# Nanobody variants against a bacterial UPF0033 domain-containing protein

The target was a bacterial UPF0033 domain-containing protein.

Target sequence: MESLKSDLVLDCKGVLCPMPVIRISQAIKTIGVGQILEMQTTDPGSRPDMEAWTKQTGHELLASREASGVYTFYVRRTK

Starting nanobody, numbered sequentially rather than by an antibody scheme: QLQLVESGGGLVQAGGSLRLSCTASGSVTLMGWFRQGPGKEREFVAVILVNDGGTVYVDSVKGRFTISRDNAKNTLYLQMNSLKSEDTAVYYCAADSLERRYVGMYWGKGTRVTVSS

The predicted pose of the binder on its target:
């Protein structure tokens, strides 16, 4: 079982819709295929939004975590 | 460190127009405008993507506001037409610069827009 490392951390804490999706759509292009982006949010709606966005784009949602009102998503760039 | 400097705010009559400007000191991947009205949280207004010029607006300003960018001057604009009293707010320039492994949004100090009825 591999530990997750991120190649880029995108801080979206306190940032409202639609900015997290816009920001990750740009940031994911700045890392290589196979690399991992970590996004941090505080909106509970971000979990279903990230599930939908990764399904729509084909990027891989490796993990999602929650601690103390912060949601953390690990996304592998697939293409 | 990226710096964002806004200008162009002021007092304007309802139905009038105003143009805001924001100059960035370094490379950005997107720039946008947010606003905070009296007693409200800061809300998204518009964003422009540097690489392809794509734009997104909040529904309440569509058709009235136009975001644009002068790439040579690294300057963002917001043309605000048909202004309404609900547009009264401090307008903040915002940007992403993905030059680091940890990226938060950069914010200007804001410029005040007051729309009188």
């Amino acid at each position: 079982m591999e530990s997750l490392k991120s190649d880029l951390v995108l801080d979206c804490k306190g940032v409202l819709c639609p900015m997290p999706v816009i920001r990750i759509s740009q940031a994911i292009k700045t890392i290589g295929v196979g690399q991992i982006l970590e996004m941090q949010t505080t909106d509970p709606g971000s979990r279903p939004d990230m599930e939908a966005w990764t399904k729509q784009t084909g990027h891989e949602l490796l993990a999602s975590r929650e601690a103390s009102g912060v949601y953390t998503f690990y996304v592998r760039r697939t293409k | 460190q990226l710096q964002l400097v806004e200008s162009g705010g002021g007092l304007v009559q309802a139905g009038g127009s105003l143009r805001l400007s924001c100059t960035a000191s370094g490379s950005v991947t997107l720039m946008g405008w947010f606003r905070q009205g009296p007693g409200k949280e800061r809300e998204f207004v518009a964003v422009i993507l540097v690489n392809d010029g794509g734009t997104v607006y909040v529904d309440s300003v569509k058709g009235r506001f136009t975001i644009s960018r002068d790439n040579a001057k690294n300057t963002l604009y917001l043309q605000m037409n048909s202004l309404k009293s609900e547009d009264t707010a401090v307008y903040y320039c915002a940007a992403d610069s993905l030059e680091r492994r940890y990226v938060g949004m950069y914010w200007g100090k804001g410029t005040r827009v007051t729309v009188s009825s």

All structures and changes in binding described here were predicted and assessed by a computational model, and none was measured.

## Trial 1

The binder received glutamate in place of Leu30 and threonine in place of Val56, and was far inferior to the starting design by the score. Leu30 had lightly touched target Met19, Ile22, Arg23 and Gln26, while Val56 had packed against target Ile22. The variant could not be placed confidently on the target. Added polarity probably suited this partly hydrophobic helical face poorly, although neither mutation was tested alone. The starting design remained the parent sequence, the basis for the next trial.

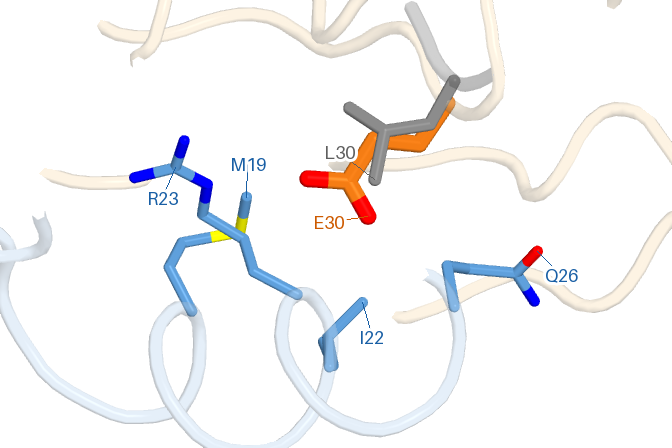
Glutamate in place of binder Leu30 near target Met19, Ile22, Arg23 and Gln26, with the old side chain gray, the new one orange and target residues blue. Here and below, any dashes link polar atoms that lie close in one sampled model; some don't hold up in repeat predictions, and the text doesn't count them.

## Trial 2

With arginine in place of both Leu49 and Tyr102, the binder was far inferior by the score, and the parent sequence was kept. Leu49 had rested against target Gln26, and Tyr102 had packed against target Val9 and Asp11, forming a hydrogen bond to the latter. No reliable binding mode emerged for the variant. Two long, positively charged side chains may have been hard to accommodate, but their effects could not be separated.

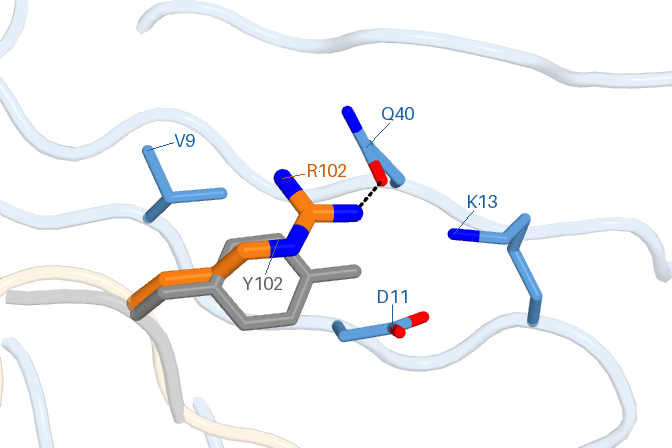
Arginine in place of binder Tyr102, with target Val9, Asp11, Lys13 and Gln40.

## Trial 3

A single mutation, glycine in place of Asp96, left the binder far inferior by the score and was discarded. Asp96 had lain against target Arg23 and formed a salt bridge with it, and the variant had no dependable predicted orientation. Glycine has no side chain to pair with arginine and also makes the backbone more flexible. The result suggested that the charge pair, the local loop shape or both were important.

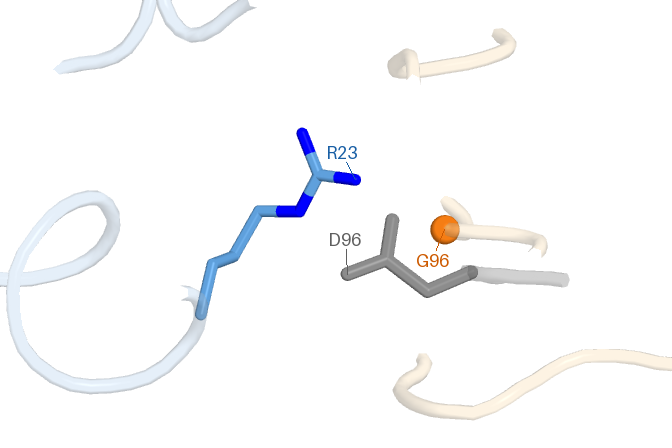
Glycine in place of binder Asp96, with target Arg23.

## Trial 4

Lysine in place of Tyr102 made the binder superior by the score, and this variant became the parent sequence. The lysine kept the packing against target Val9 but lost the tyrosine's packing and hydrogen bond with target Asp11, so that bond appeared dispensable. Lysine's hydrocarbon stem can lie against a valine, and its positive tip may have complemented the nearby aspartate. The contacts in this model did not themselves explain the gain.

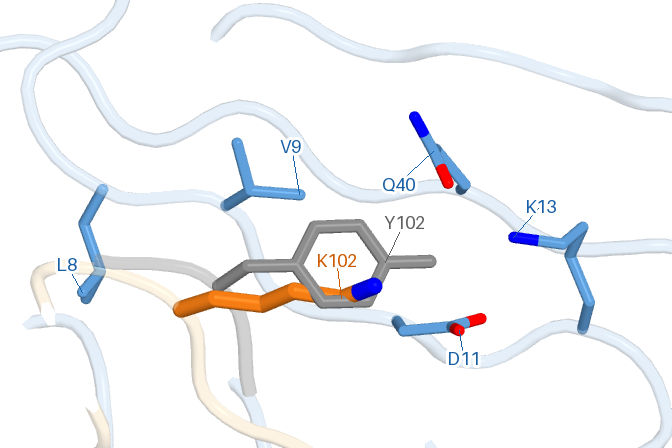
Lysine in place of binder Tyr102, with target Leu8, Val9, Asp11, Lys13 and Gln40.

## Trial 5

This trial combined arginine in place of Leu49, tyrosine in place of Lys102 and glutamate in place of Val103. By the score, the binder was far inferior, and none of the mutations was kept. Leu49 had contacted target Gln26, and Lys102 target Val9. Val103 had packed against target Leu8 and Leu10 while its backbone hydrogen-bonded to those of target Val9 and Asp11. The variant's placement was uncertain. A charge beside the two leucines was plausibly costly, but the trial also altered position 49 and reversed the favorable lysine mutation.

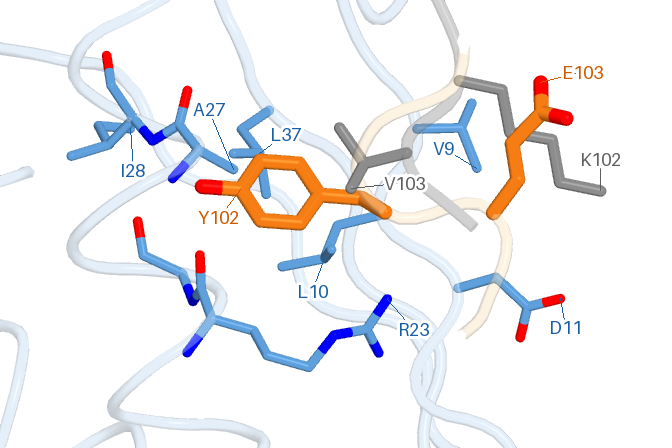
Tyrosine in place of binder Lys102 and glutamate in place of Val103, overlaid on the parent's pose, with target residues including Val9, Leu10, Asp11 and Arg23.

## Trial 6

Proline in place of Asp96, together with isoleucine in place of Leu98, gave a binder far inferior by the score, so the parent sequence stood. Asp96 had paired with target Arg23, whereas Leu98 only grazed target Leu8 in this parent. No trustworthy complex was predicted. Proline removes the negative charge and restricts the backbone, and the earlier glycine result made position 96 the likelier cause.

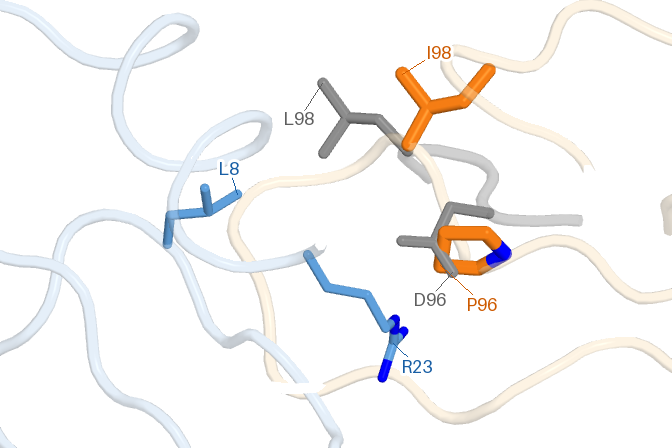
Proline in place of binder Asp96 and isoleucine in place of Leu98, overlaid on the parent's pose, with target Leu8 and Arg23.

## Trial 7

The binder was given glutamate in place of Met31, tyrosine in place of Lys102 and glutamate in place of Val103. It proved far inferior by the score and was set aside.

The binder shifted on the target. Met31 had made no consistent contact, but Glu31 packed against target Met19 and formed a salt bridge with target Arg23. Position 102 moved from target Val9 to Leu10 and Ala27, and Glu103 only brushed Arg23, lacking the valine's packing and backbone pairing with the target strand. Elsewhere, binder Phe34 and Trp107 met target Leu16, and the backbone of binder Gly104 hydrogen-bonded to Arg23. Binder Leu30, Phe44 and Leu49 lost their packing against target Arg23, Met19 and Gln26, respectively. The new contacts apparently could not compensate for the lost arrangement.

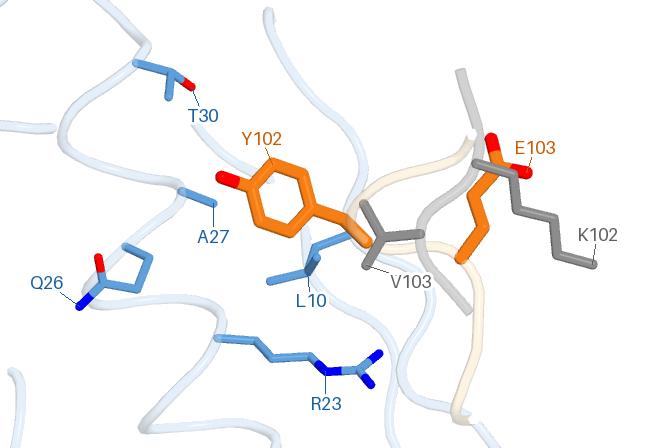
Tyrosine in place of binder Lys102 and glutamate in place of Val103, with the parent overlaid on the new pose beside target Leu10, Arg23, Gln26, Ala27 and Thr30.

## Trial 8

Three mutations were made in the binder: aspartate in place of Leu49 and glutamate in place of both Asp96 and Val103. The result was far inferior by the score and was not retained. The original residues had engaged target Gln26, Arg23 and the strand from Leu8 to Asp11, respectively, and the variant could not be positioned reliably. Glu96 preserved the negative charge at a longer reach, while the other mutations exchanged hydrophobic side chains for carboxylates, which are costly to bury. Any of the three could have contributed.

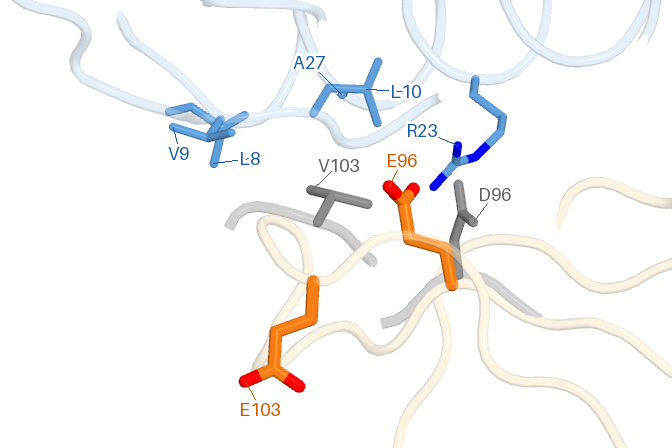
Glutamate in place of binder Val103 and Asp96, overlaid on the parent's pose, with target Leu8, Val9, Leu10, Arg23 and Ala27.

## Trial 9

Histidine in place of Asn51 and asparagine in place of Arg101 left the binder about level by the score, and the parent sequence was unchanged. Asn51 had hydrogen-bonded to target Gln26, which His51 only skimmed. Asn101 retained the arginine's backbone hydrogen bond to target Val9. Position 101 probably tolerated the exchange because that bond used main-chain atoms, and the hydrogen bond at position 51 seemed to contribute little.

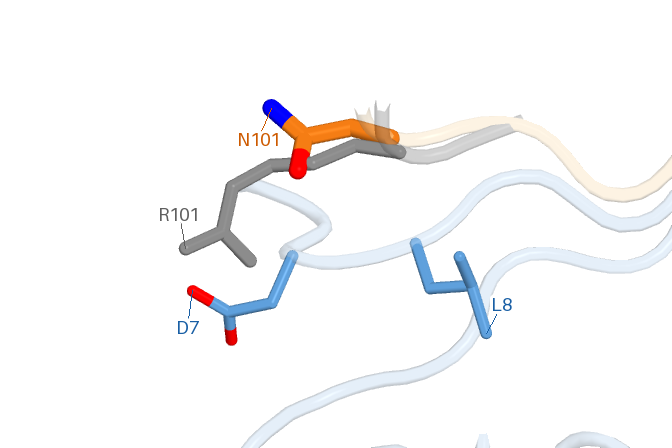
Asparagine in place of binder Arg101, with target Asp7 and Leu8.

## Trial 10

A binder carrying glutamate in place of Val103 and phenylalanine in place of Met105 was far inferior by the score and was dropped. Val103 had sat against target Leu8 and Leu10 and paired with the strand's backbone, and Met105 had packed against target Arg23. The prediction gave no convincing arrangement for the variant. Glutamate again put a charge at a hydrophobic contact, though a rigid ring may also have fitted poorly where flexible methionine had been.

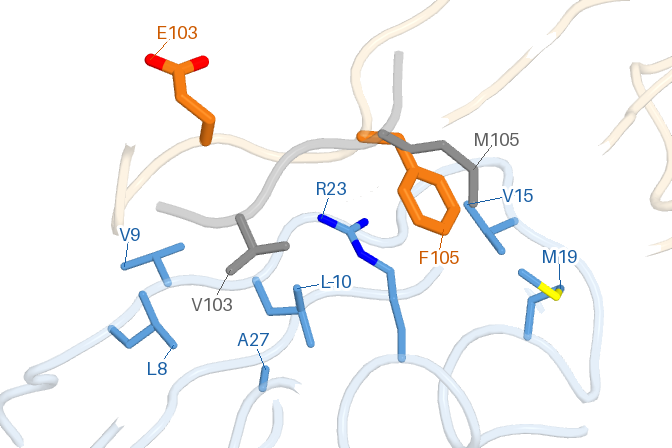
Glutamate in place of binder Val103 and phenylalanine in place of Met105, with target residues including Leu8, Leu10, Val15, Met19 and Arg23.

## Trial 11

Serine in place of Asn51 was paired with tyrosine in place of Glu99. The binder was superior by the score, and both mutations entered the parent sequence. Ser51 hydrogen-bonded to target Gln26 as asparagine had, and neither residue at position 99 made a persistent target contact. The contacts therefore left the improvement unexplained, and neither mutation could be credited alone.

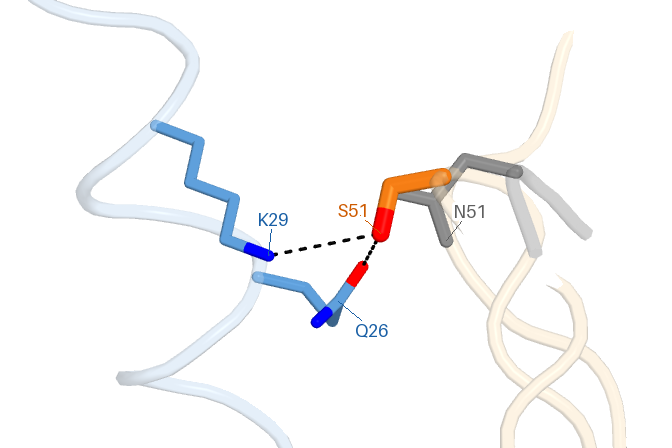
Serine in place of binder Asn51, with target Gln26 and Lys29.

## Trial 12

With serine in place of Asp96 and leucine in place of Gly104, the binder was far inferior by the score, and neither mutation was carried forward. Asp96 had formed the salt bridge to target Arg23, which Gly104 touched only marginally. The variant's binding mode was unresolved. Serine is polar but cannot supply a countercharge, and leucine may additionally have crowded the site or disfavored a backbone shape open to glycine.

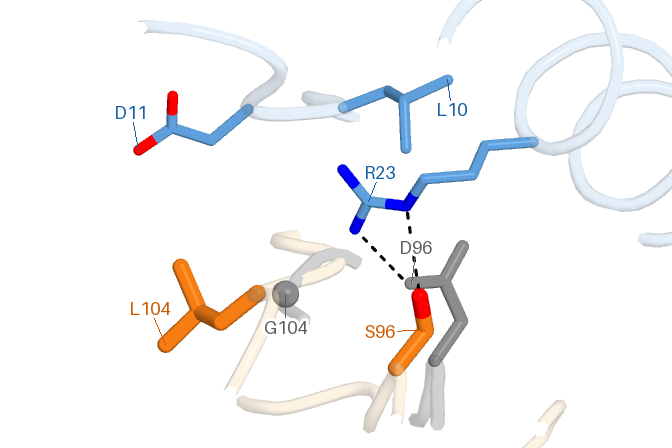
Serine in place of binder Asp96 and leucine in place of Gly104, with target Leu10, Asp11 and Arg23.

## Trial 13

Phenylalanine in place of binder Asp96 was tested alone. By the score it was far inferior, and aspartate was retained. The aspartate had provided both packing and a salt bridge at target Arg23, and without it the binder could not be placed with confidence. Aromatic rings can stack against arginine, but there was no sign of such compensation here. Losses with both glycine and phenylalanine pointed to a need for aspartate's charge and compact shape.

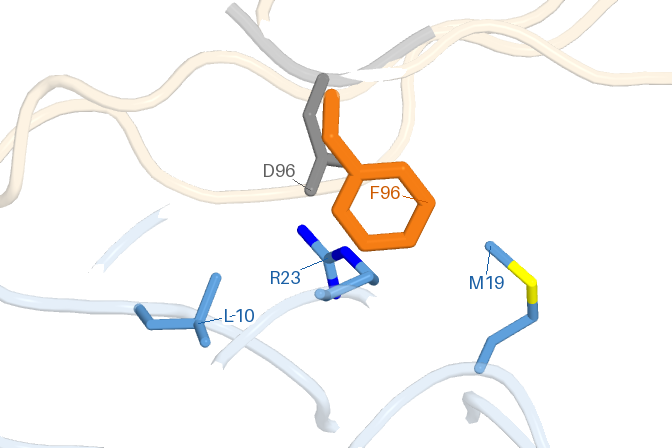
Phenylalanine in place of binder Asp96, overlaid on the parent's pose, with target Leu10, Met19 and Arg23.

## Trial 14

On its own, arginine in place of Leu49 made the binder inferior by the score and was not adopted. Arg49 packed against target Gln26 as leucine had, but brought its positive charge close to target Lys29. Repulsion between the two was a likely explanation. The loss was smaller than in trials 2 and 5, suggesting that the accompanying mutations had contributed there, although the parent sequences differed.

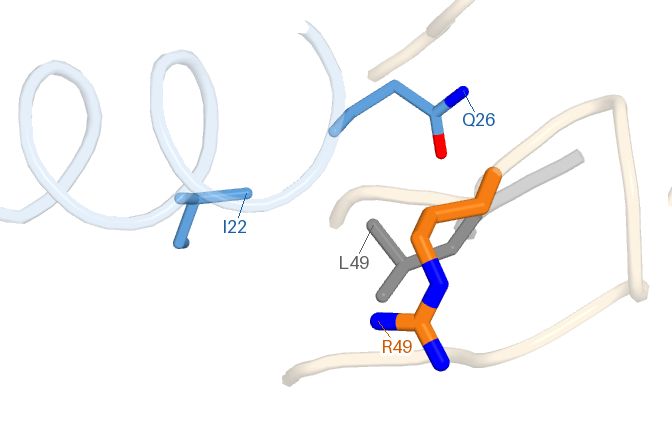
Arginine in place of binder Leu49, with target Ile22 and Gln26.

## Trial 15

The binder received tyrosine in place of Leu49, asparagine in place of Ser51 and isoleucine in place of Leu98. This combination was superior by the score and became the parent sequence. Tyr49 kept the leucine's contact with target Gln26 and also reached target Ile22. Ile98 packed against target Thr30, whereas Leu98 had only grazed target Leu8. Asn51 lost the serine's hydrogen bond and made just glancing contact with target Gln26 and Lys29. Broader packing along the helix plausibly outweighed that loss, but no mutation's share was isolated.

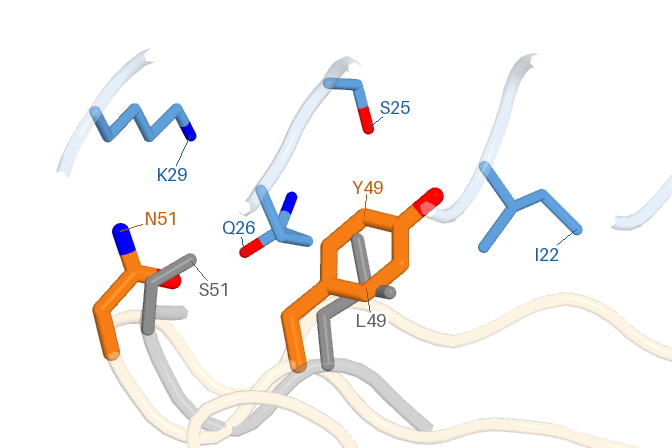
Tyrosine in place of binder Leu49 and asparagine in place of Ser51, with target Ile22, Ser25, Gln26 and Lys29.

## Trial 16

Serine in place of Asn51 and glutamate in place of Val103 produced a binder far inferior by the score, leaving the parent sequence as it was. Asn51 had scarcely contacted target Gln26 and Lys29, while Val103 had packed against target Leu8 and Leu10 and made a backbone hydrogen bond with target Val9. No secure placement was found for the variant. Because an earlier parent had accommodated Ser51, Glu103 was the more probable cause. Every variant containing it was far inferior, although it was never tested alone.

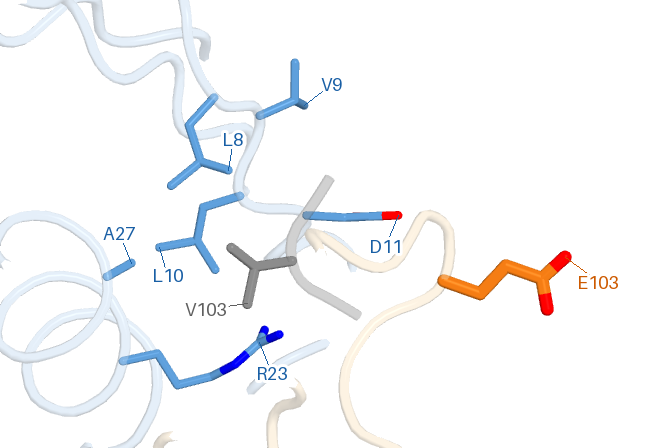
Glutamate in place of binder Val103, overlaid on the parent's pose, with target Leu8, Val9, Leu10, Asp11, Arg23 and Ala27.

## Final design

The best design came from trial 15 and was far superior to the start by the score. It carried tyrosine in place of Leu49, isoleucine in place of Leu98, tyrosine in place of Glu99 and lysine in place of Tyr102. Its interface was predicted with moderate confidence.

Final sequence: QLQLVESGGGLVQAGGSLRLSCTASGSVTLMGWFRQGPGKEREFVAVIYVNDGGTVYVDSVKGRFTISRDNAKNTLYLQMNSLKSEDTAVYYCAADSIYRRKVGMYWGKGTRVTVSS

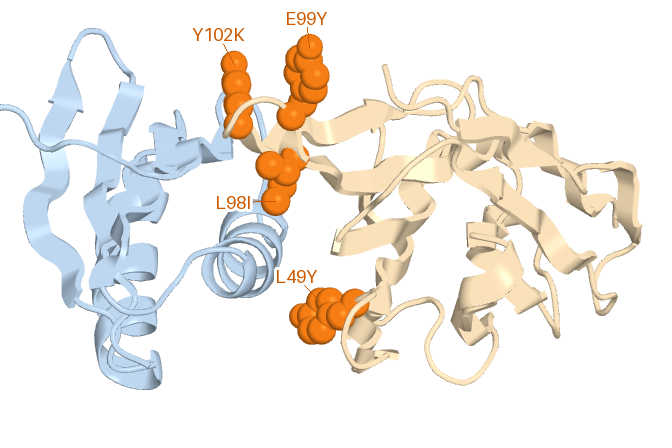
The final complex, with the target pale blue, the binder pale orange and side chains that differ from the start shown as orange spheres.

## What the predictions favored

The clearest preference was for aspartate at binder position 96, paired with target Arg23, against which binder Leu30 and Met105 also packed. Along the target strand, the predictions favored hydrophobic Val103 against target Leu8 and Leu10, with backbone hydrogen bonds from binder positions 101 and 103 to target Val9. Position 101 appeared tolerant of a different side chain. Lysine was preferred to tyrosine at 102 and formed a salt bridge with target Asp11 in the final model.

The target's helical face was matched mainly by uncharged packing residues. Binder Phe34, Phe44, Val47 and Val56 covered target Pro18, Met19 and Ile22, although the first three were never varied. Binder Tyr49 spanned target Ile22 and Gln26, and Ile98 met target Thr30, these two having been favored in combination. Binder Asp52, also never varied, supplied a countercharge to target Lys29.

The predictions argued against replacing Asp96 or placing arginine at 49, near target Lys29. On the weaker evidence of combined mutations, they also favored avoiding glutamate at 103 and keeping binder positions 30 and 56 hydrophobic.